The starting design was a 119-residue nanobody (VHH) directed at a glutaredoxin family protein from Actinomycetota. All structures and binding outcomes described here were predictions, with no experimental measurements behind them.

Target sequence: MSELIFVTTDNCELCKKAENKIKFLKPFYQIREVDVQEDHKEFLLRVPVLIKNNKVIEEGIFSRLRVLINLFF

Starting design: QLQLVESGGGLVQPGGSLRLSCEASGFTFSTNDVGWYRQAPGKQRELVAFIDTGGNTIYADSVKGRFTISRDNAKNTVYLQMNSLRPEDTAIYYCAAIYDVGDDSDTYWGKGTPVTVSS

Computed backbone of the complex, before any changes:
């Protein structure tokens, strides 16, 4: 099962919305949640961020369609 | 009482066509992202086609040009038109709707409709 890294932080409304956008992927991907202040500090001003294979595939306001496009293409 | 019911599956010869339907009850499909998925024996369930609330679609490479997902909001139904069917399309086909409420999201799955493509 492929891994996705979800970079997030506490008290972040966009992060809560982003988590809901990718929740449907849990049967297909292992989603590892990472606090931006503990790891991936390069994203401090960009959270939330979704990463696959060290590549950012979605950030900020998440779209399910864009996530799927980036997962398949 | 949220419910999804798939129909339209069956046995078909290679090169044939089927139209799957996914009807929702207990909620309105027009406000939900909907996908069709399939699972062949011994394999993981995979995305086949996806349609968002704006009508934008995406397809798995293996079905592009042969399958079409569509939405009929008047009938509260999402369809999968499957043309030029191949034996490798044999699977149980599931529809799933993503239901977003406030700060939460749930995915609702139908029970599946079997499709067999064989001579």
């Amino acid at each position: 099962m492929s891994e996705l890294i979800f970079v997030t932080t506490d008290n972040c409304e966009l992060c809560k919305k982003a988590e809901n956008k990718i929740k449907f992927l849990k049967p297909f991907y292992q989603i590892r949640e990472v606090d931006v202040q503990e790891d991936h500090k390069e994203f401090l001003l960009r959270v939330p961020v979704l990463i696959k294979n060290n590549k950012v595939i979605e950030e900020g306001i998440f779209s399910r369609l864009r996530v799927l496009i980036n997962l398949f293409f | 009482q949220l419910q999804l019911v798939e129909s339209g599956g069956g046995l078909v010869q290679p090169g044939g066509s089927l139209r799957l339907s996914c009807e929702a009850s207990g909620f309105t499909f027009s406000t939900n992202d909907v996908g069709w998925y399939r699972q062949a024996p011994g394999k993981q369930r995979e995305l086949v086609a996806f349609i968002d609330t704006g009508g934008n679609t995406i397809y798995a490479d293996s079905v592009k040009g042969r399958f079409t997902i569509s939405r009929d909001n008047a009938k509260n139904t999402v369809y999968l038109q499957m043309n030029s069917l191949r034996p490798e399309d044999t699977a149980i086909y599931y529809c799933a709707a993503i239901y977003d409420v406030g700060d939460d999201s749930d995915t609702y799955w139908g029970k599946g409709t079997p499709v067999t493509v064989s001579s």

Residues are numbered sequentially along each chain, not by an antibody scheme. The binder's CDR2 lay against a largely hydrophobic helix, with F50 on target R64 and L68, N56 on target L65, and I58 among target L65, L68, I69 and the adjoining F73. Target R64 also formed salt bridges with binder D33 in CDR1 and D100 in CDR3. Elsewhere in CDR3, I98 rested on target F24 and R64, while D103, D104 and S105 met a polar patch around target N20 and K23. In the framework, Y37, R45 and W109 gathered around target F28, L47 contacted target L68 and F72, and K64 lay against target F73.

Each design was made from, and compared with, the best one so far, called the template.

## Design 1: D100L

Following D100L in CDR3, the complex with the target was predicted to be less stable. The aspartate had formed a salt bridge with target R64, which leucine, similar in size but uncharged, cannot make. Loss of that pairing was a plausible cause, although the variant could not be placed reliably enough to examine its contacts. The starting design remained the template.

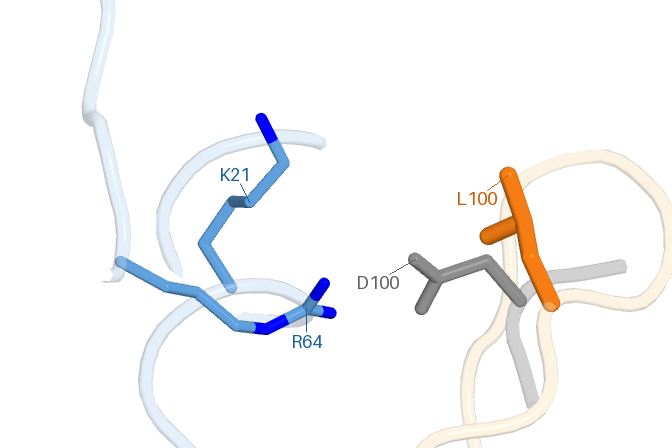
Replacement D100L, with the old side chain in gray, the new one in orange, and target K21 and R64 in blue. In every panel, a dashed line is a polar contact in that particular model; some don't hold up in repeat predictions, and the text doesn't count them.

## Design 2: F50I

F50I in CDR2 was expected to leave the binder holding the target far less tightly. The phenylalanine had lain against target R64 and L68, and no dependable binding geometry emerged with isoleucine. A flat aromatic ring suits both an arginine side chain and a neighboring leucine, and the smaller, branched isoleucine probably could not cover the same surface. The replacement was not kept.

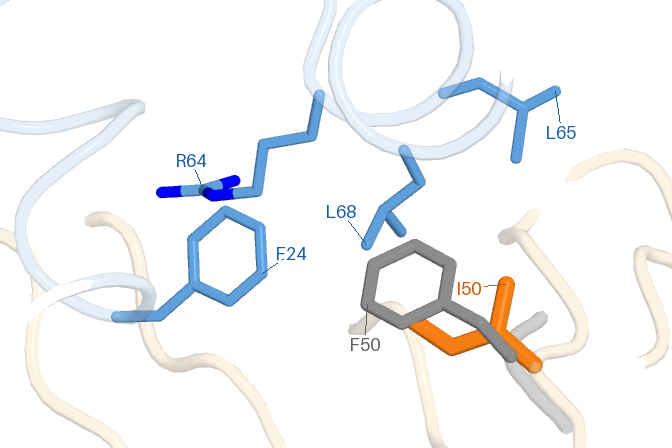
Replacement F50I, with target F24, R64, L65 and L68.

## Design 3: N56D

Variant N56D, also in CDR2, was predicted to roughly preserve affinity. The asparagine had rested on target L65, whereas the aspartate only grazed it, and binder K64 lost its contact with target F73. These contacts apparently contributed little, and a negative charge was tolerated here. The template was unchanged.

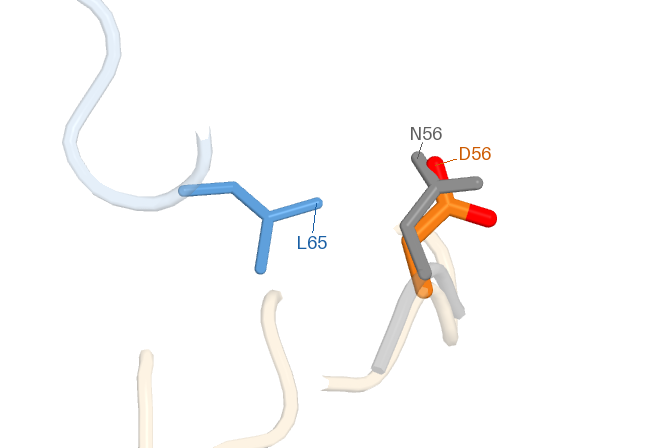
Replacement N56D, with target L65.

## Design 4: I58V

After I58V in CDR2, the modelled complex was more stable. Isoleucine had contacted target L65, L68, I69 and F73. Valine kept L65 and I69 and reached target F72 in place of the others. It has the same branched, hydrophobic character with one carbon fewer, and may have fitted more easily against the helix. This design became the template.

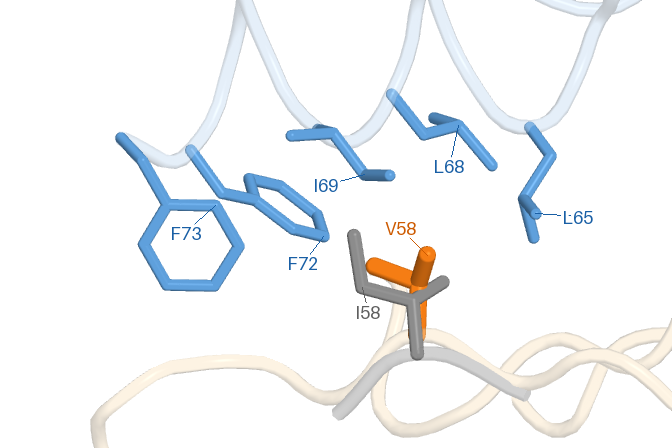
Replacement I58V, with target L65, L68, I69, F72 and F73.

## Design 5: F50L+V58E

The CDR2 pair F50L+V58E was predicted to make the binder grip the target much less tightly. In the template, F50 covered target R64 and L68, and V58 covered target L65, I69 and F72. The variant's position on the target was too uncertain to assign contacts. Removing the aromatic ring and bringing a charge to a hydrophobic patch could each have been costly, but this design did not separate them. Neither was retained.

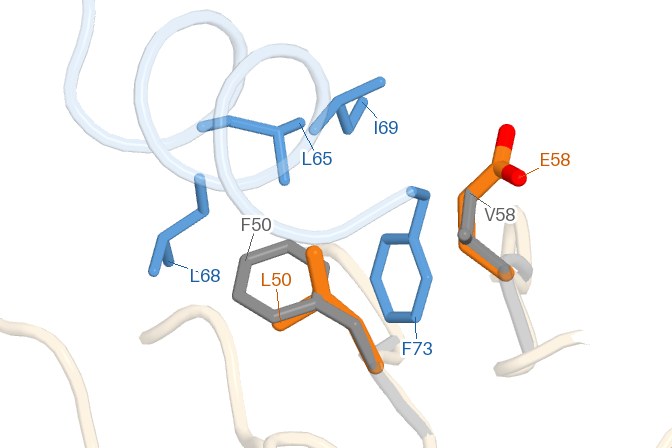
Replacements F50L+V58E, with the old binder superimposed on the new pose and target L65, L68, I69 and F73 drawn.

## Design 6: I98M

Variant I98M in CDR3 was computed to be affinity-lowering. Methionine contacted target F24 and R64, as isoleucine had, but the surroundings shifted. The salt bridge from binder D104 to target K23 and the hydrogen bond from binder S105 to target R64 disappeared. Meanwhile, binder F50 reached target L65, D100 paired with target K21, and S105 bonded to the backbone of target N20. The longer, more flexible methionine may have supported the loop less well despite these gains. The template kept I98.

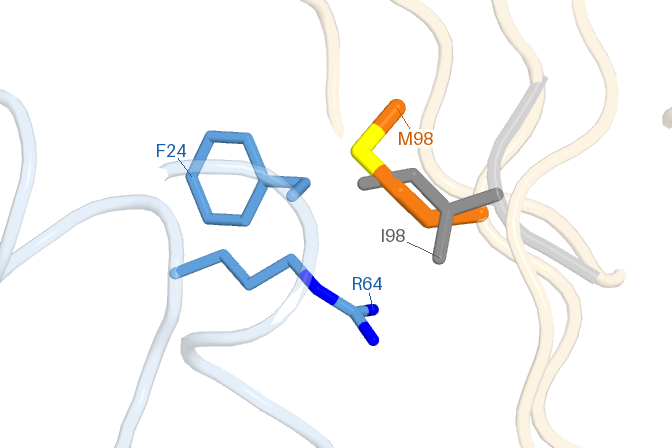
Replacement I98M, with target F24 and R64.

## Design 7: D103E

Following D103E in CDR3, the predicted complex was about equally stable. The longer glutamate added a salt bridge with target K16 and kept the backbone hydrogen bond to target N20, but its negative charge still sat near target E13. Salt bridges exposed to water often yield little net benefit, which may explain the result. The replacement was not carried forward.

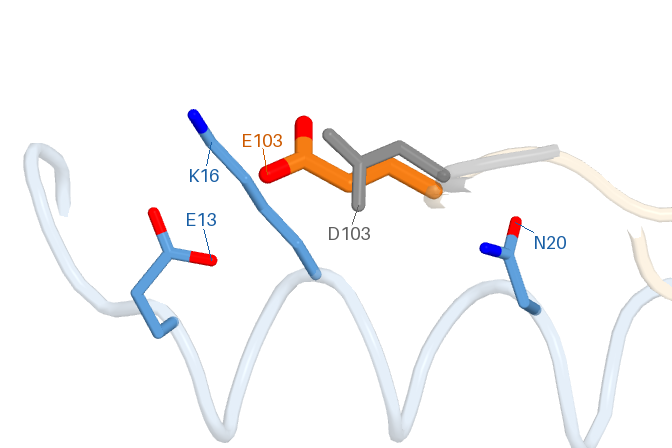
Replacement D103E, with target E13, K16 and N20.

## Design 8: Y59S

Y59S in CDR2 was expected to leave the binder bound more tightly. Tyrosine and serine both made only glancing contact with target F72, so the contacts did not explain the gain. An indirect effect on how the neighboring binder V58 sat was possible. This design, carrying I58V+Y59S, became the template.

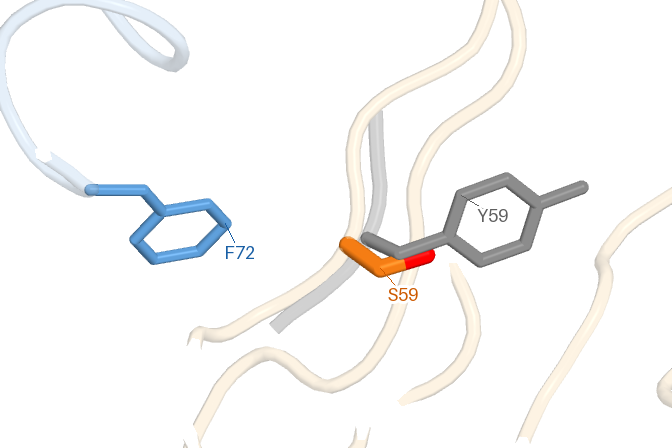
Replacement Y59S, with target F72.

## Design 9: V58E

Variant V58E in CDR2 was predicted to be strongly affinity-lowering. In the current template, valine lay against target L65, L68, I69 and F72, and glutamate retained only I69. A salt bridge between binder D106 and target K23 was also lost. A carboxylate is costly to strip of water and would find no partner among these nonpolar side chains, which probably accounted for the large effect. V58 stayed in the template.

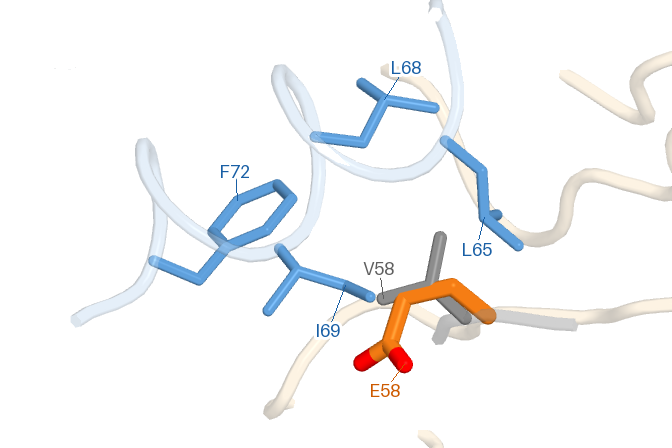
Replacement V58E, with target L65, L68, I69 and F72.

## Design 10: I98D

With I98D in CDR3, the computed complex was less stable. Aspartate still contacted target F24 and R64, but formed no salt bridge with the arginine. Binder S105 lost its hydrogen bond to target R64, and D106 its salt bridge with target K23. New contacts from binder F50 and D52 to target L65, and from D100 to target K21, evidently did not compensate. A short, charged side chain was probably a poorer partner than isoleucine for the ring of target F24. The template was unchanged.

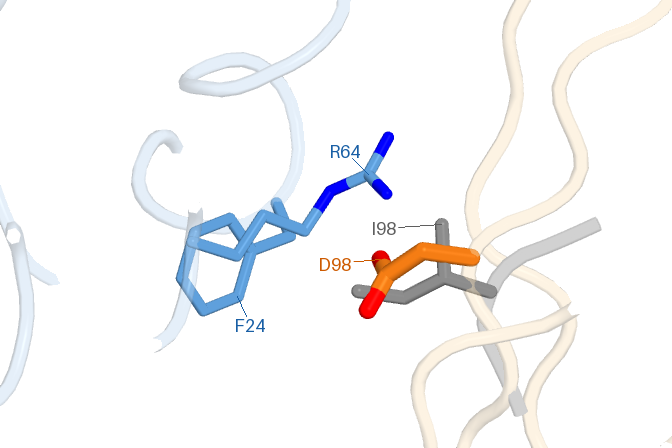
Replacement I98D, with target F24 and R64.

## Design 11: D33E+D103H

D33E+D103H, in CDR1 and CDR3, was predicted to leave binding about as tight as before. E33 kept the salt bridge with target R64 and also lay against that side chain. H103 exchanged the like-charge approach to target E13 for a hydrogen bond, contacted target K16 and K17, and kept its backbone bond to target N20. Binder D100 gained a salt bridge with target K21. Binder S105 bonded to the backbone of target N20 but lost its packing there and its bond to target R64. The gains and losses may have been small or may have cancelled, and neither replacement was adopted.

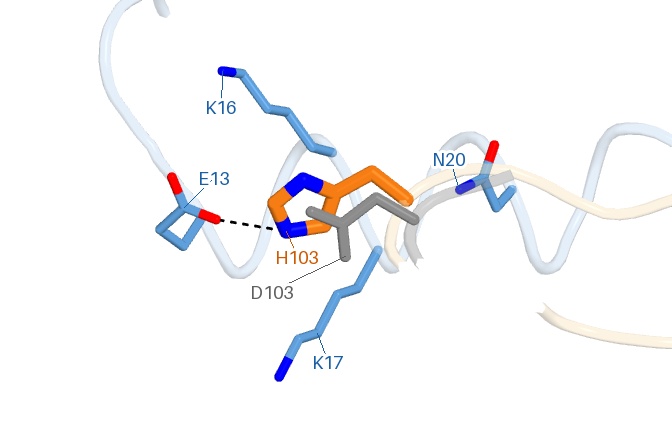
Replacement D103H, with target E13, K16, K17 and N20.

## Design 12: N32P+V34M

Variant N32P+V34M in CDR1 was computed to be affinity-enhancing. Neither position contacted the target consistently before or after, but other parts of the interface shifted. Binder L47 moved from target L68 to F28, F50 reached target L65, and D100 paired with target K21. The links from binder S105 to target R64 and from D106 to target K23 were lost.

Proline restricts the backbone, and methionine may have filled the nanobody's interior differently, so either could have adjusted the loop carrying binder D33. Their contributions were not separated. Both joined I58V+Y59S in the new template.

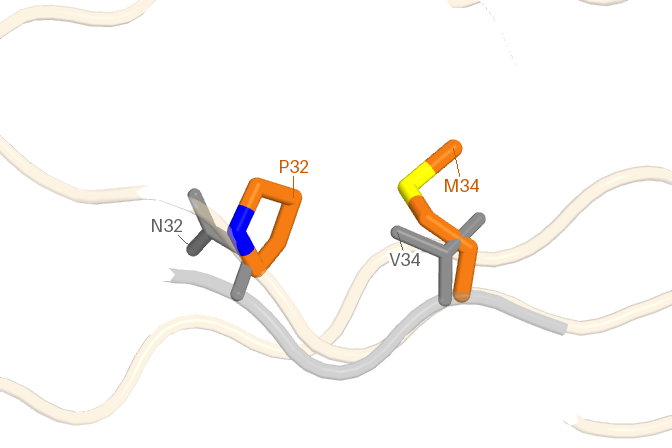
Replacements N32P+V34M, with no target residue near enough to be drawn.

## Design 13: I98Q

Following I98Q in CDR3, the modelled complex was less stable. Glutamine retained the contacts with target F24 and R64, while binder L47 moved from target F28 back to L68. Since methionine and aspartate had also fared worse, polarity alone was an unlikely explanation. The site seemed to favor isoleucine's compact, branched shape as well as its hydrophobicity, and I98 was retained.

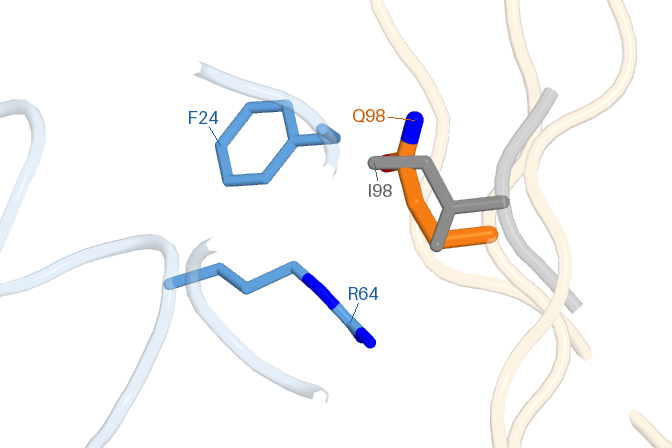
Replacement I98Q, with target F24 and R64.

## Design 14: N56L+T107F

N56L+T107F, in CDR2 and CDR3, was expected to loosen the binder's hold on the target. L56 rested on target L65 as asparagine had, and F107 settled against target F24, which threonine had only brushed. The added hydrophobic contact therefore brought no overall benefit, and the contacts revealed neither the cause nor the replacement responsible. Both were set aside.

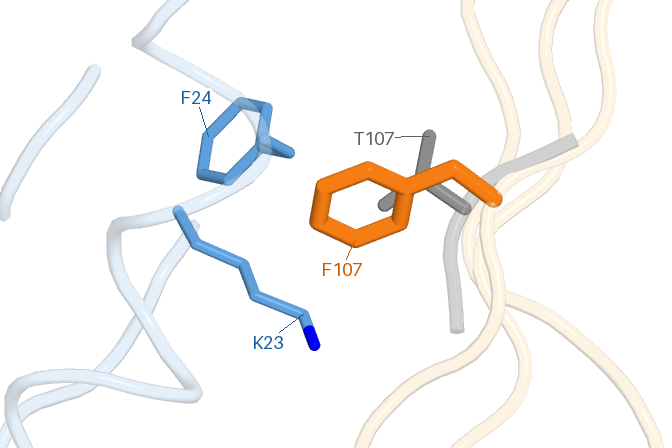
Replacement T107F, with target K23 and F24.

## Design 15: T57Y

Variant T57Y in CDR2 was predicted to be approximately affinity-preserving. Like threonine, tyrosine scarcely reached target L65, although the adjacent binder V58 lost contact with target L68. The larger ring probably lay mostly outside the interface, where it made little difference. The template kept T57.

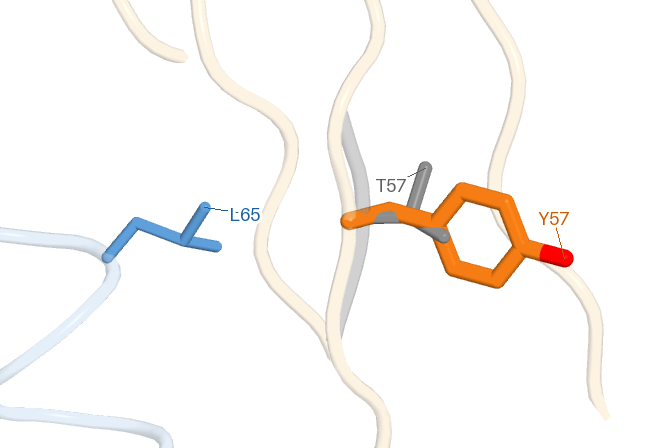
Replacement T57Y, with target L65.

## Design 16: T57R+S105W

After T57R+S105W, in CDR2 and CDR3, the predicted complex was far less stable. R57 remained at the fringe of target L65. S105 had nestled against target N20, hydrogen-bonded to that residue's backbone and used its own backbone to bond to target K23, whereas W105 made no lasting target contact. The bulky tryptophan probably could not fit where serine had, though a contribution from R57 could not be excluded. Neither replacement was kept.

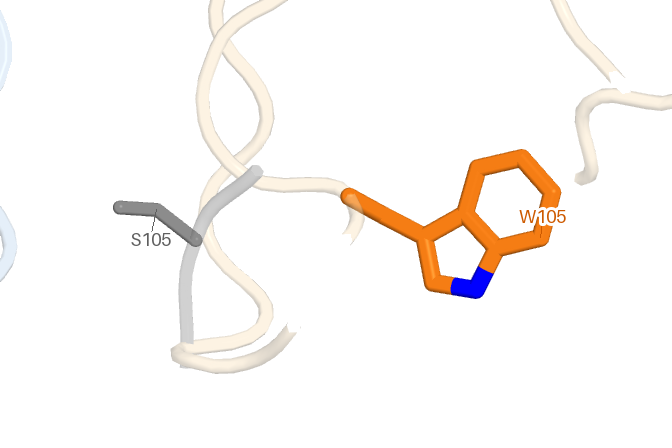
Replacement S105W, with the old binder superimposed on the new pose and no target residue near enough to be drawn.

## Final design and target preferences

The best design overall was design 12, carrying N32P+V34M+I58V+Y59S. It ranked far above the starting design, and its interface was predicted with moderate confidence.

Final design: QLQLVESGGGLVQPGGSLRLSCEASGFTFSTPDMGWYRQAPGKQRELVAFIDTGGNTVSADSVKGRFTISRDNAKNTVYLQMNSLRPEDTAIYYCAAIYDVGDDSDTYWGKGTPVTVSS

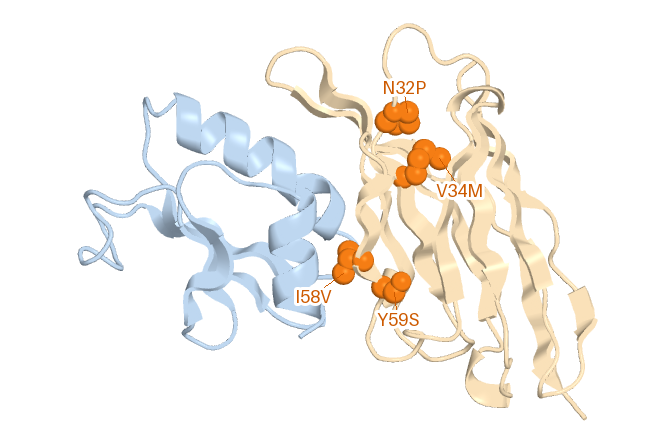
The whole final complex, with the target in pale blue, the binder in pale orange and the side chains that differ from the start as orange spheres.

The predictions favored close nonpolar coverage of target L65, L68, I69 and F72, supplied by an aromatic F50 and a small, branched V58 in the binder. Around target R64, they favored acidic side chains at binder positions 33 and 100, the latter also reaching target K21, with isoleucine at 98 against target F24. A small hydrogen-bonding residue at binder position 105 appeared to suit target N20 and K23. Framework Y37, R45, L47 and W109 enclosed target F28, although they were never varied. Away from the main contacts, the binder benefited from serine at 59 and from P32 together with M34.

The binder tolerated aspartate at 56, tyrosine at 57 and glutamate at 103 without clear gain. The predictions argued against a negative charge at 58, loss of the ring at 50, loss of the acid at 100, and flexible or polar substitutes at 98, and probably also against a bulky side chain at 105.